Binder design against an integron gene cassette protein

The surface the binder covers on this bacterial integron gene cassette protein is mostly helical, with hydrophobic side chains interspersed among charged ones and loops at the margins. The starting binder is a 94-residue minibinder that meets it mainly through its first and fourth helices. Every structure and binding outcome here comes from prediction, and nothing has been measured.

Target sequence: MLHNNKSKTRKHMDPIQEYVSSVMKHAKLADLPDDLRSGIQDQLTVLAYRRIGVLVVTELGEKNSGEFMQLIERNPAEMDHVAINEFLTKHIDRFDVKLQEALGSLAADFIQKLHGAVR

Starting binder sequence: MEEQKDFLAKMILIFFYMGYLALILIAERDGDYEAVKEIVDEFKKKHGEIYEEVKKIIEKMDEEELEEMKEEALKYAANNDDELDKIAKIIAGA

Modelled complex:
């Protein structure tokens, strides 16, 4: 074993992934088997970014959406969420509030579906 | 009119990219840089195909149809009912 456990145990999560993790703890899902829990967290993270996409398109309008698209296409392998967040914060009024509302809506929808399915 | 078509095509690409961005960030979190490369390559391959396909579809649309497609795309992206229902059923079966 030439490398340590960095690649397996290291958790550098962006803020959206951290939010989804906290939603899962609130829904009492932290104790699911690790691979199931991780898979659900990843699926919810993808859905969260889709909801952010809706917010972005709605708030940036035609011109700024084009500029945003150019930003995210420039270096997809090196895309850092800090650059994206800086762009969105500069061009969307009260972005933090609107982002929390969008993520909160996703969390509420998930919890509602979970309660319906678990009975 | 041509601005509306261009915006709609870009809007759909933004939704597509946001899904890929999430997958890239997840793979980076896990240190799976082979997966990062594969996801980036898939995005590059499909991005142009999706853009051209969307432009062909919307090129035939009038203004009312464009507005309807824009509204439906936004509703679809914001409403993840099928995906959330599937996730909830997996949890309930565990």
């Amino acid at each position: 074993m030439l490398h340590n456990n960095k690649s397996k145990t290291r958790k550098h999560m962006d803020p959206i992934q951290e939010y989804v993790s906290s939603v899962m703890k609130h829904a009492k899902l932290a104790d699911l088997p690790d691979d199931l829990r991780s898979g659900i967290q990843d699926q919810l993270t993808v859905l969260a970014y889709r909801r952010i996409g809706v917010l972005v398109v709605t708030e940036l309008g035609e011109k700024n959406s084009g500029e945003f698209m150019q930003l995210i296409e420039r270096n997809p392998a090196e895309m850092d969420h800090v650059a994206i967040n800086e762009f969105l914060t500069k061009h969307i009024d009260r972005f933090d509030v609107k982002l929390q509302e969008a993520l909160g809506s996703l969390a509420a929808d998930f919890i509602q579906k979970l309660h319906g399915a678990v009975r | 009119m041509e601005e509306q078509k261009d915006f709609l095509a870009k809007m759909i690409l933004i939704f597509f990219y946001m899904g890929y961005l999430a997958l890239i960030l997840i793979a980076e979190r896990d240190g799976d840089y082979e997966a990062v490369k594969e996801i980036v390559d898939e995005f590059k391959k499909k991005h142009g195909e999706i853009y051209e396909e969307v432009k062909k579809i919307i090129e035939k649309m009038d203004e009312e149809e464009l507005e309807e497609m824009k509204e439906e795309a936004l509703k679809y992206a914001a409403n993840n009912d099928d995906e959330l229902d599937k996730i909830a059923k997996i949890i309930a079966g565990a």

Each variant makes its replacements in the running best, initially the starting binder, and is compared with it. Because replacements come in pairs, their individual effects can only be inferred.

If I had to sum up the prediction for A22V with V40D, it would be much worse. Binder A22 sits against target V46 and Y49, and binder V40 against target P76 and A77, but the variant cannot be placed reliably. A branched valine may crowd the first site, or aspartate may suit the second poorly. Neither is kept.

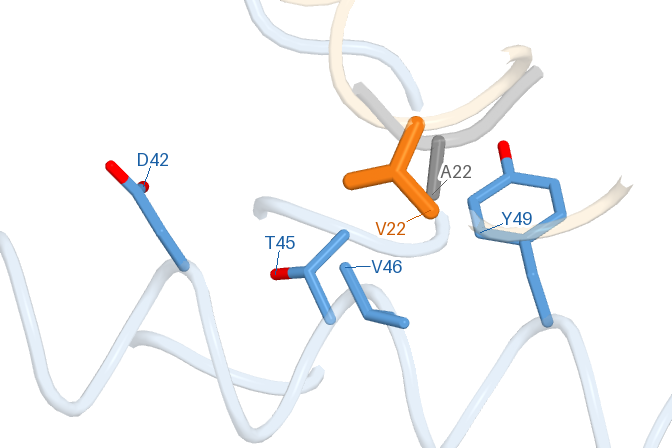
A22V laid onto the earlier pose near target D42, T45, V46 and Y49, with the old side chain gray, the new one orange and target residues blue. Each close-up shows one of several predicted models, with close polar atoms joined by dashes; only those that persist from model to model count as bonds in the text.

Following I87S and A92Y, the complex shows severely impaired predicted binding, and its arrangement becomes uncertain. Binder I87 had rested among target I40, Q43, L44 and F110, a largely oily pocket that serine would struggle to fill. Tyrosine may also be too large where binder A92 meets target A117. Both are dropped.

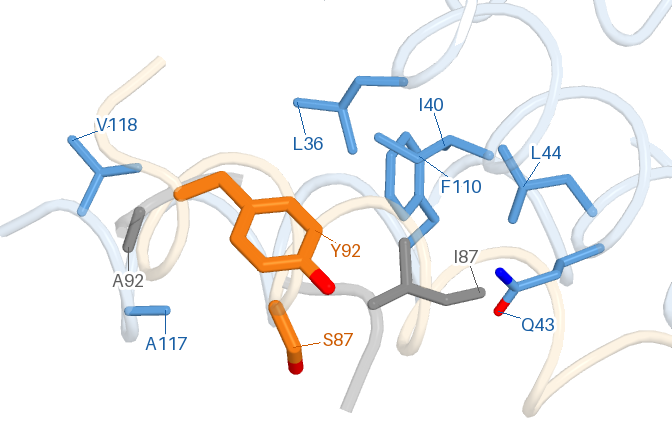
I87S and A92Y laid onto the earlier pose near target I40, L44, F110 and A117.

M11V with G19W yields a binder predicted to grip the target less firmly than the running best. Binder position 11 still touches target V57, and the new tryptophan reaches target V46, but the backbone of binder A78 loses its hydrogen bond to target R51. The added bulk may shift the fit, and the pair is discarded.

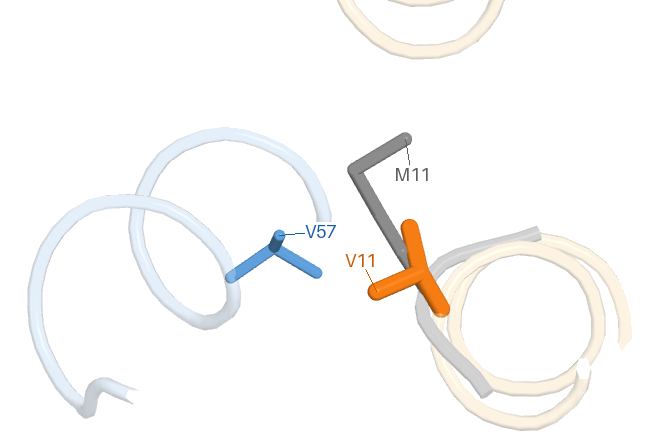
M11V beside target V57.

In a word, the prediction for L21R with V40K is better. Binder R21 keeps the leucine's contact with target Y49, trades M79 for H81 and hydrogen-bonds to N85. Binder K40 leaves target P76, stays on A77 and bonds to the backbone of E78, while binder F43 gains target I72. Long side chains with charged tips seem to suit this edge, where they can both pack and donate hydrogen bonds. This becomes the running best.

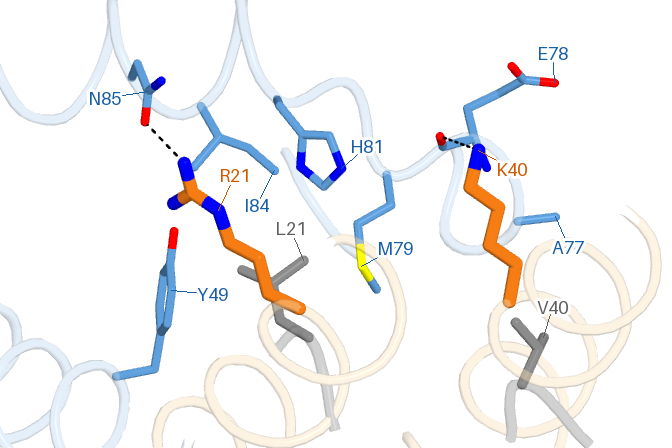
L21R and V40K with target Y49, A77, E78, M79, H81 and N85.

After L25I and D81A, modelled binding is greatly weakened. Binder I25 retains target Y49 but exchanges H81 for packing on D14 and Q17, and alanine removes binder D81's salt bridge to target K113. The binder's F7 contact with target V57 and its A78 bond to target R51 also go, suggesting a wider disturbance. Neither replacement stays.

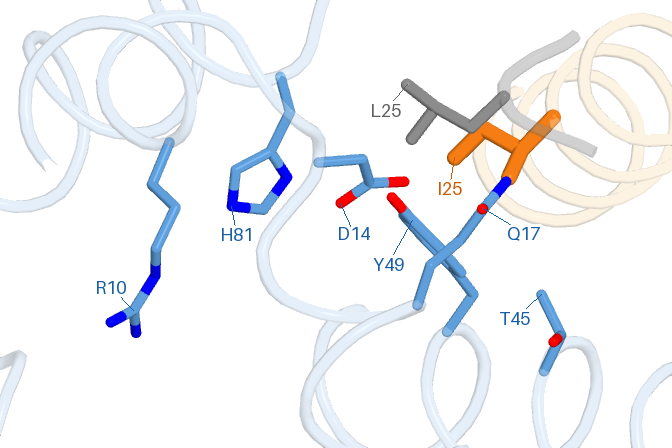
L25I with target D14, Q17, Y49 and H81.

F7K with K10L gives a looser predicted grip. Binder F7 had spread across target V57, G61, E62 and S65, whereas lysine only grazes E62. Binder L10 adds target S65 to the G66 and M69 already contacted there, which apparently does not make up for the missing ring. The running best stands.

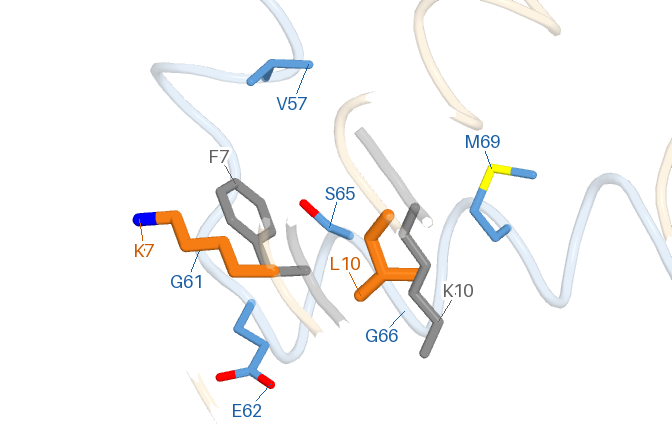
F7K and K10L with target V57, G61, E62, S65, G66 and M69.

I would call the computed result of D85G with I87V much worse. The shorter binder V87 reaches target I40 and Q43 but no longer L44. Binder G85 gives up only a faint contact with target K113, although glycine can also loosen a helix. The binder's backbone bonds to target Q17 and R51 disappear too, and the pair is set aside.

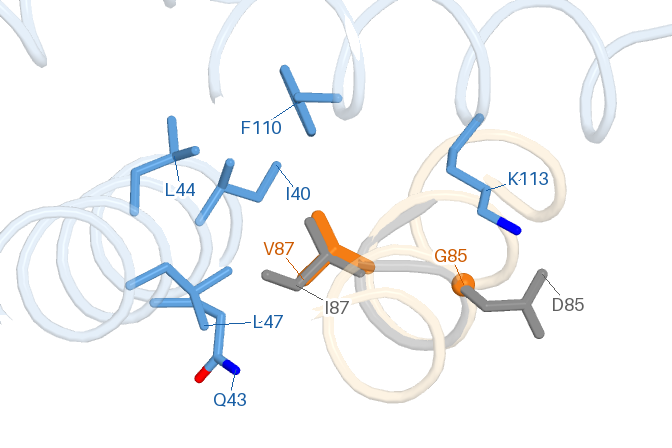
D85G and I87V with target I40, Q43, L44, F110 and K113.

Following R29S and A77N, the complex shows improved predicted binding. Binder S29 gives up the arginine's salt bridge to target D42, keeps its contacts with M13 and Q17, and adds a backbone-to-backbone hydrogen bond with K11. Binder D30 now pairs with target R10, and binder N77 and Y76 settle against target R50, though binder L25 loses its bond to Q17. A smaller residue may let the target's N-terminal loop come closer. Both replacements carry forward.

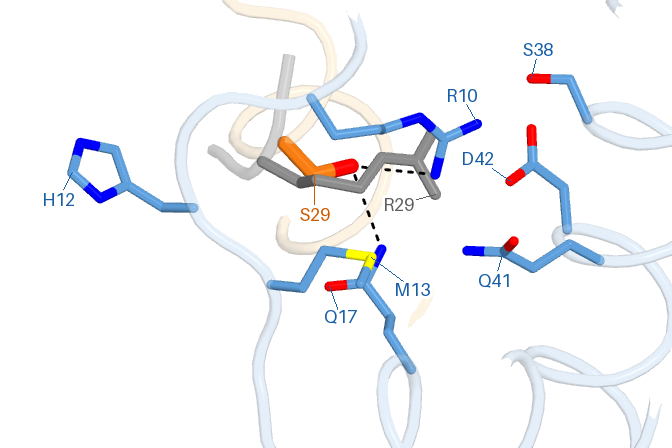
R29S with target R10, H12, M13, Q17 and D42.

A22L with L74H yields a binder expected to hold on far less firmly, with no dependable binding arrangement. Binder L74 had only brushed target V54, while binder A22 lay against target V46 and Y49. Crowding at position 22 is again plausible, though histidine could also upset the binder's own packing. Both are left behind.

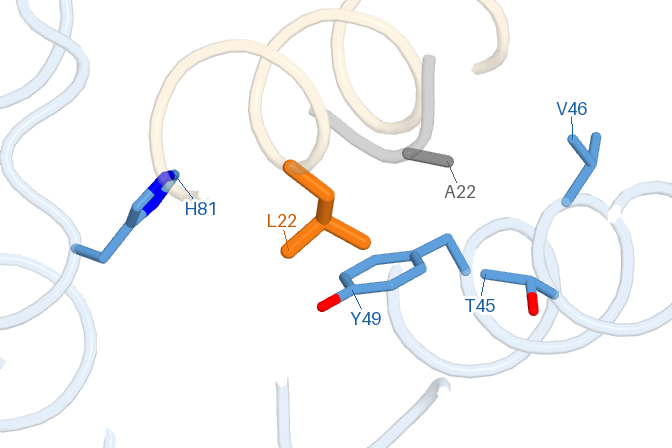
A22L laid onto the earlier pose near target T45, V46, Y49 and H81.

My summary of the prediction for F43M with L74E is much worse. Binder F43 spans target I72, P76 and M79, and methionine retains only P76, suggesting that this patch needs the broad ring. Binder E74 is as marginal to target V54 as leucine was, so any harm from it may lie within the binder. The running best is unchanged.

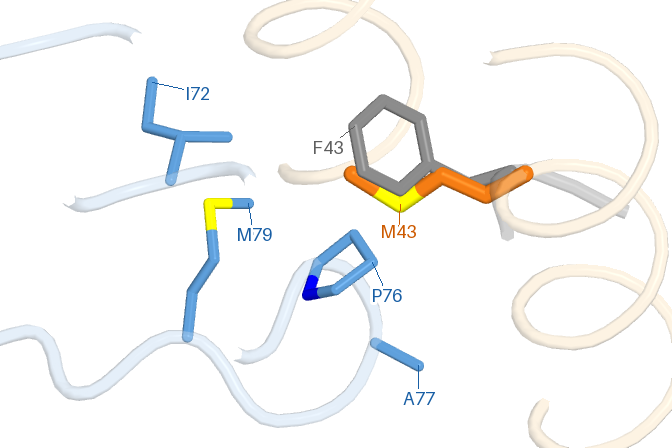
F43M with target I72, P76, A77 and M79.

With K10N and H47Y, modelled binding improves. Binder N10 stays on target M69 and moves from G66 to S65. Binder Y47 leaves target P76, reaches M69 and adds a hydrogen bond to E73, which it still lies against. Tyrosine's ring and hydroxyl plausibly suit a methionine next to a glutamate. This variant is the new running best.

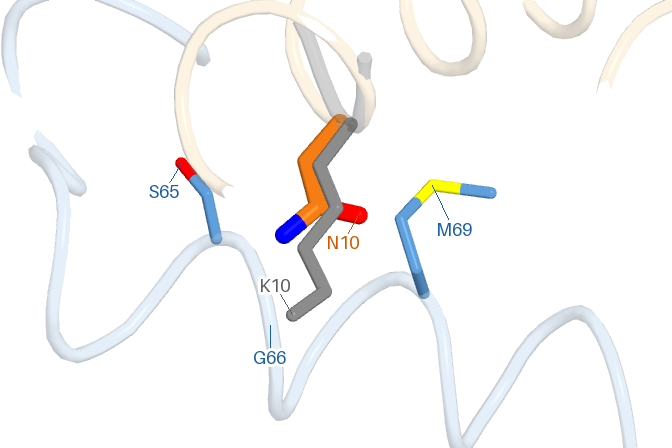
K10N with target S65, G66 and M69.

I14E with L84F produces a far weaker predicted grip, and the binder's placement becomes unreliable. Binder I14 had nestled among target V57, S65, F68 and M69, where burying a charge would be costly. Binder L84 had fitted among target L47, L106, D109, F110 and K113, which may not accommodate a rigid ring. Neither is adopted.

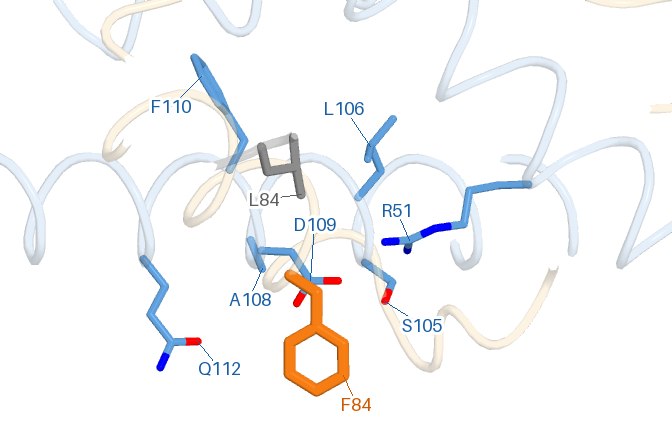
L84F laid onto the earlier pose near target R51, L106, D109 and F110.

In a word, F7H with L25N is predicted to be neutral. Binder H7 keeps target G61 and E62 but loses V57 and S65. Binder N25 gives up packing on target Y49 and H81 while hydrogen-bonding to D14 and Y49, and binder R21 gains a bond to the backbone of target M79. The polar gains may offset the lost packing, and the running best stays.

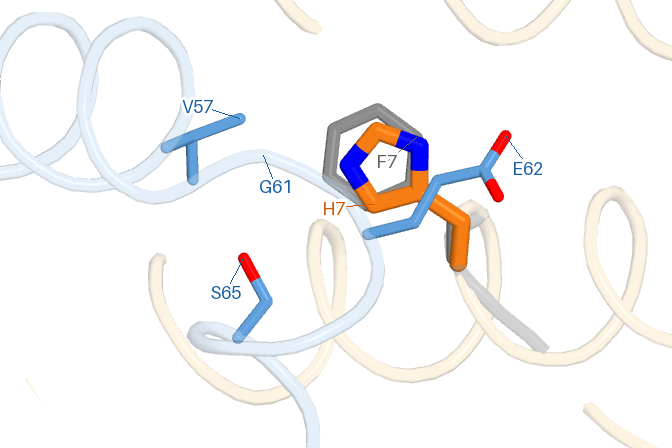
F7H with target V57, G61, E62 and S65.

Following F7N and D32A, computed binding is badly impaired. Binder N7 hydrogen-bonds to target E62 but abandons the rest of the phenylalanine's patch. Binder Y47 also loses its bond to target E73, and binder I87 slips off target L44. Binder loop position 32 has no lasting target contact either way, so contacts cannot explain its part. The pair is rejected.

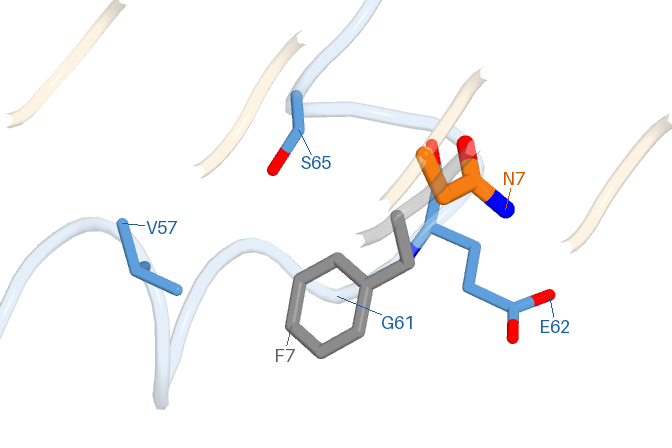
F7N with target V57, G61, E62 and S65.

D30Q with D81N yields a binder predicted to grip about as firmly as the running best. Binder Q30 forfeits the salt bridge to target R10 but removes a negative charge near target D42, and these effects may cancel. Binder N81 rests against target K113, which the aspartate by now only skims. Neither is carried forward.

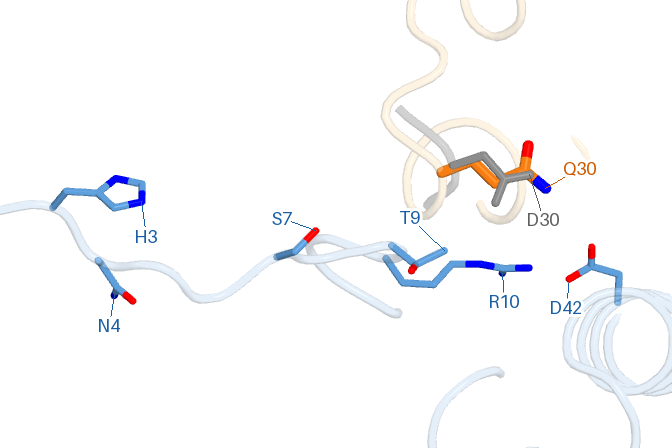
D30Q with target R10 and D42.

I would sum up the prediction for M11Y with A22W as much worse. Binder Y11 still meets target V57, but binder W22 leaves target V46 for P15 and I16 while keeping Y49. Binder F15, M18 and R21 lose target V57, V56 and Y49 respectively, as though the large ring displaces the first helix. Both are dropped.

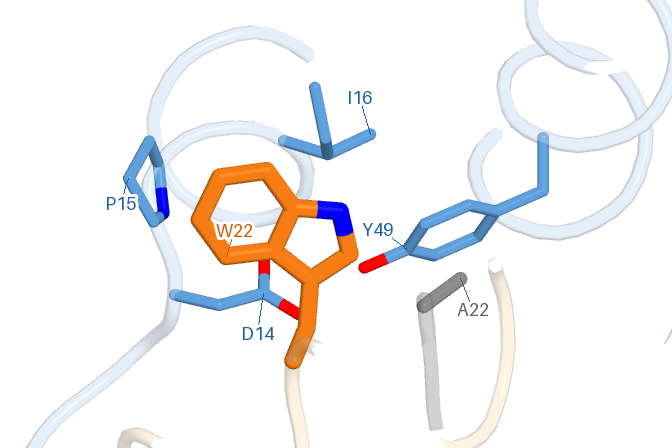
A22W near target D14, P15, I16 and Y49, with the old binder laid onto the new pose.

After L23M and A88V, predicted binding is essentially unchanged. Binder position 23 loses a slight contact with target V46. Binder V88 adds target F110 to K113 and L114, and binder I90 gains target L36, but binder A92 comes off target A117. The packing seems merely redistributed, so the running best stands.

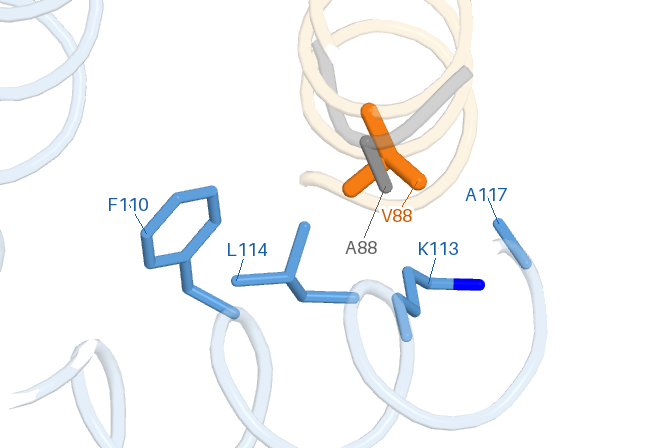
A88V with target F110, K113, L114 and A117.

The best design overall carries K10N, L21R, R29S, V40K, H47Y and A77N. Its predicted binding is far better than that of the starting binder, and its interface is modelled with confidence.

Final binder sequence: MEEQKDFLANMILIFFYMGYRALILIAESDGDYEAVKEIKDEFKKKYGEIYEEVKKIIEKMDEEELEEMKEEALKYNANNDDELDKIAKIIAGA

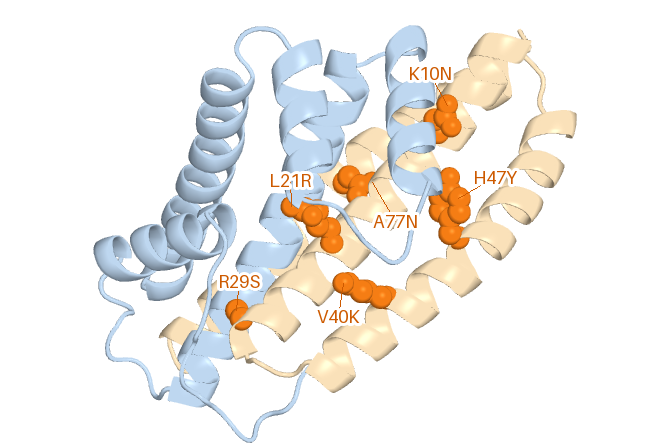
The whole final complex, with the target pale blue, the binder pale orange and side chains that differ from the start as orange spheres.

The predictions favor keeping the hydrophobic centre of the interface. Binder I14, F15 and M18 cover the target surface running from Y49 to M69, with a ring at binder position 7 and phenylalanine at 43 on either side. Binder L84, I87 and I91 cover the second patch, around target L44, L47, F110 and L114. Alanine looks best at binder position 22, facing target V46 and Y49, since every variant enlarging it fares much worse.

Around the rim, the predictions favor hydrogen-bonding side chains, each tested only with a partner: arginine at binder position 21 with lysine at 40, serine at 29 with asparagine at 77, and asparagine at 10 with tyrosine at 47, toward target E73. They argue against shortening binder I87, charging I14, enlarging L84 or making L74 polar, while positions 23, 30 and 88 appear to tolerate modest changes.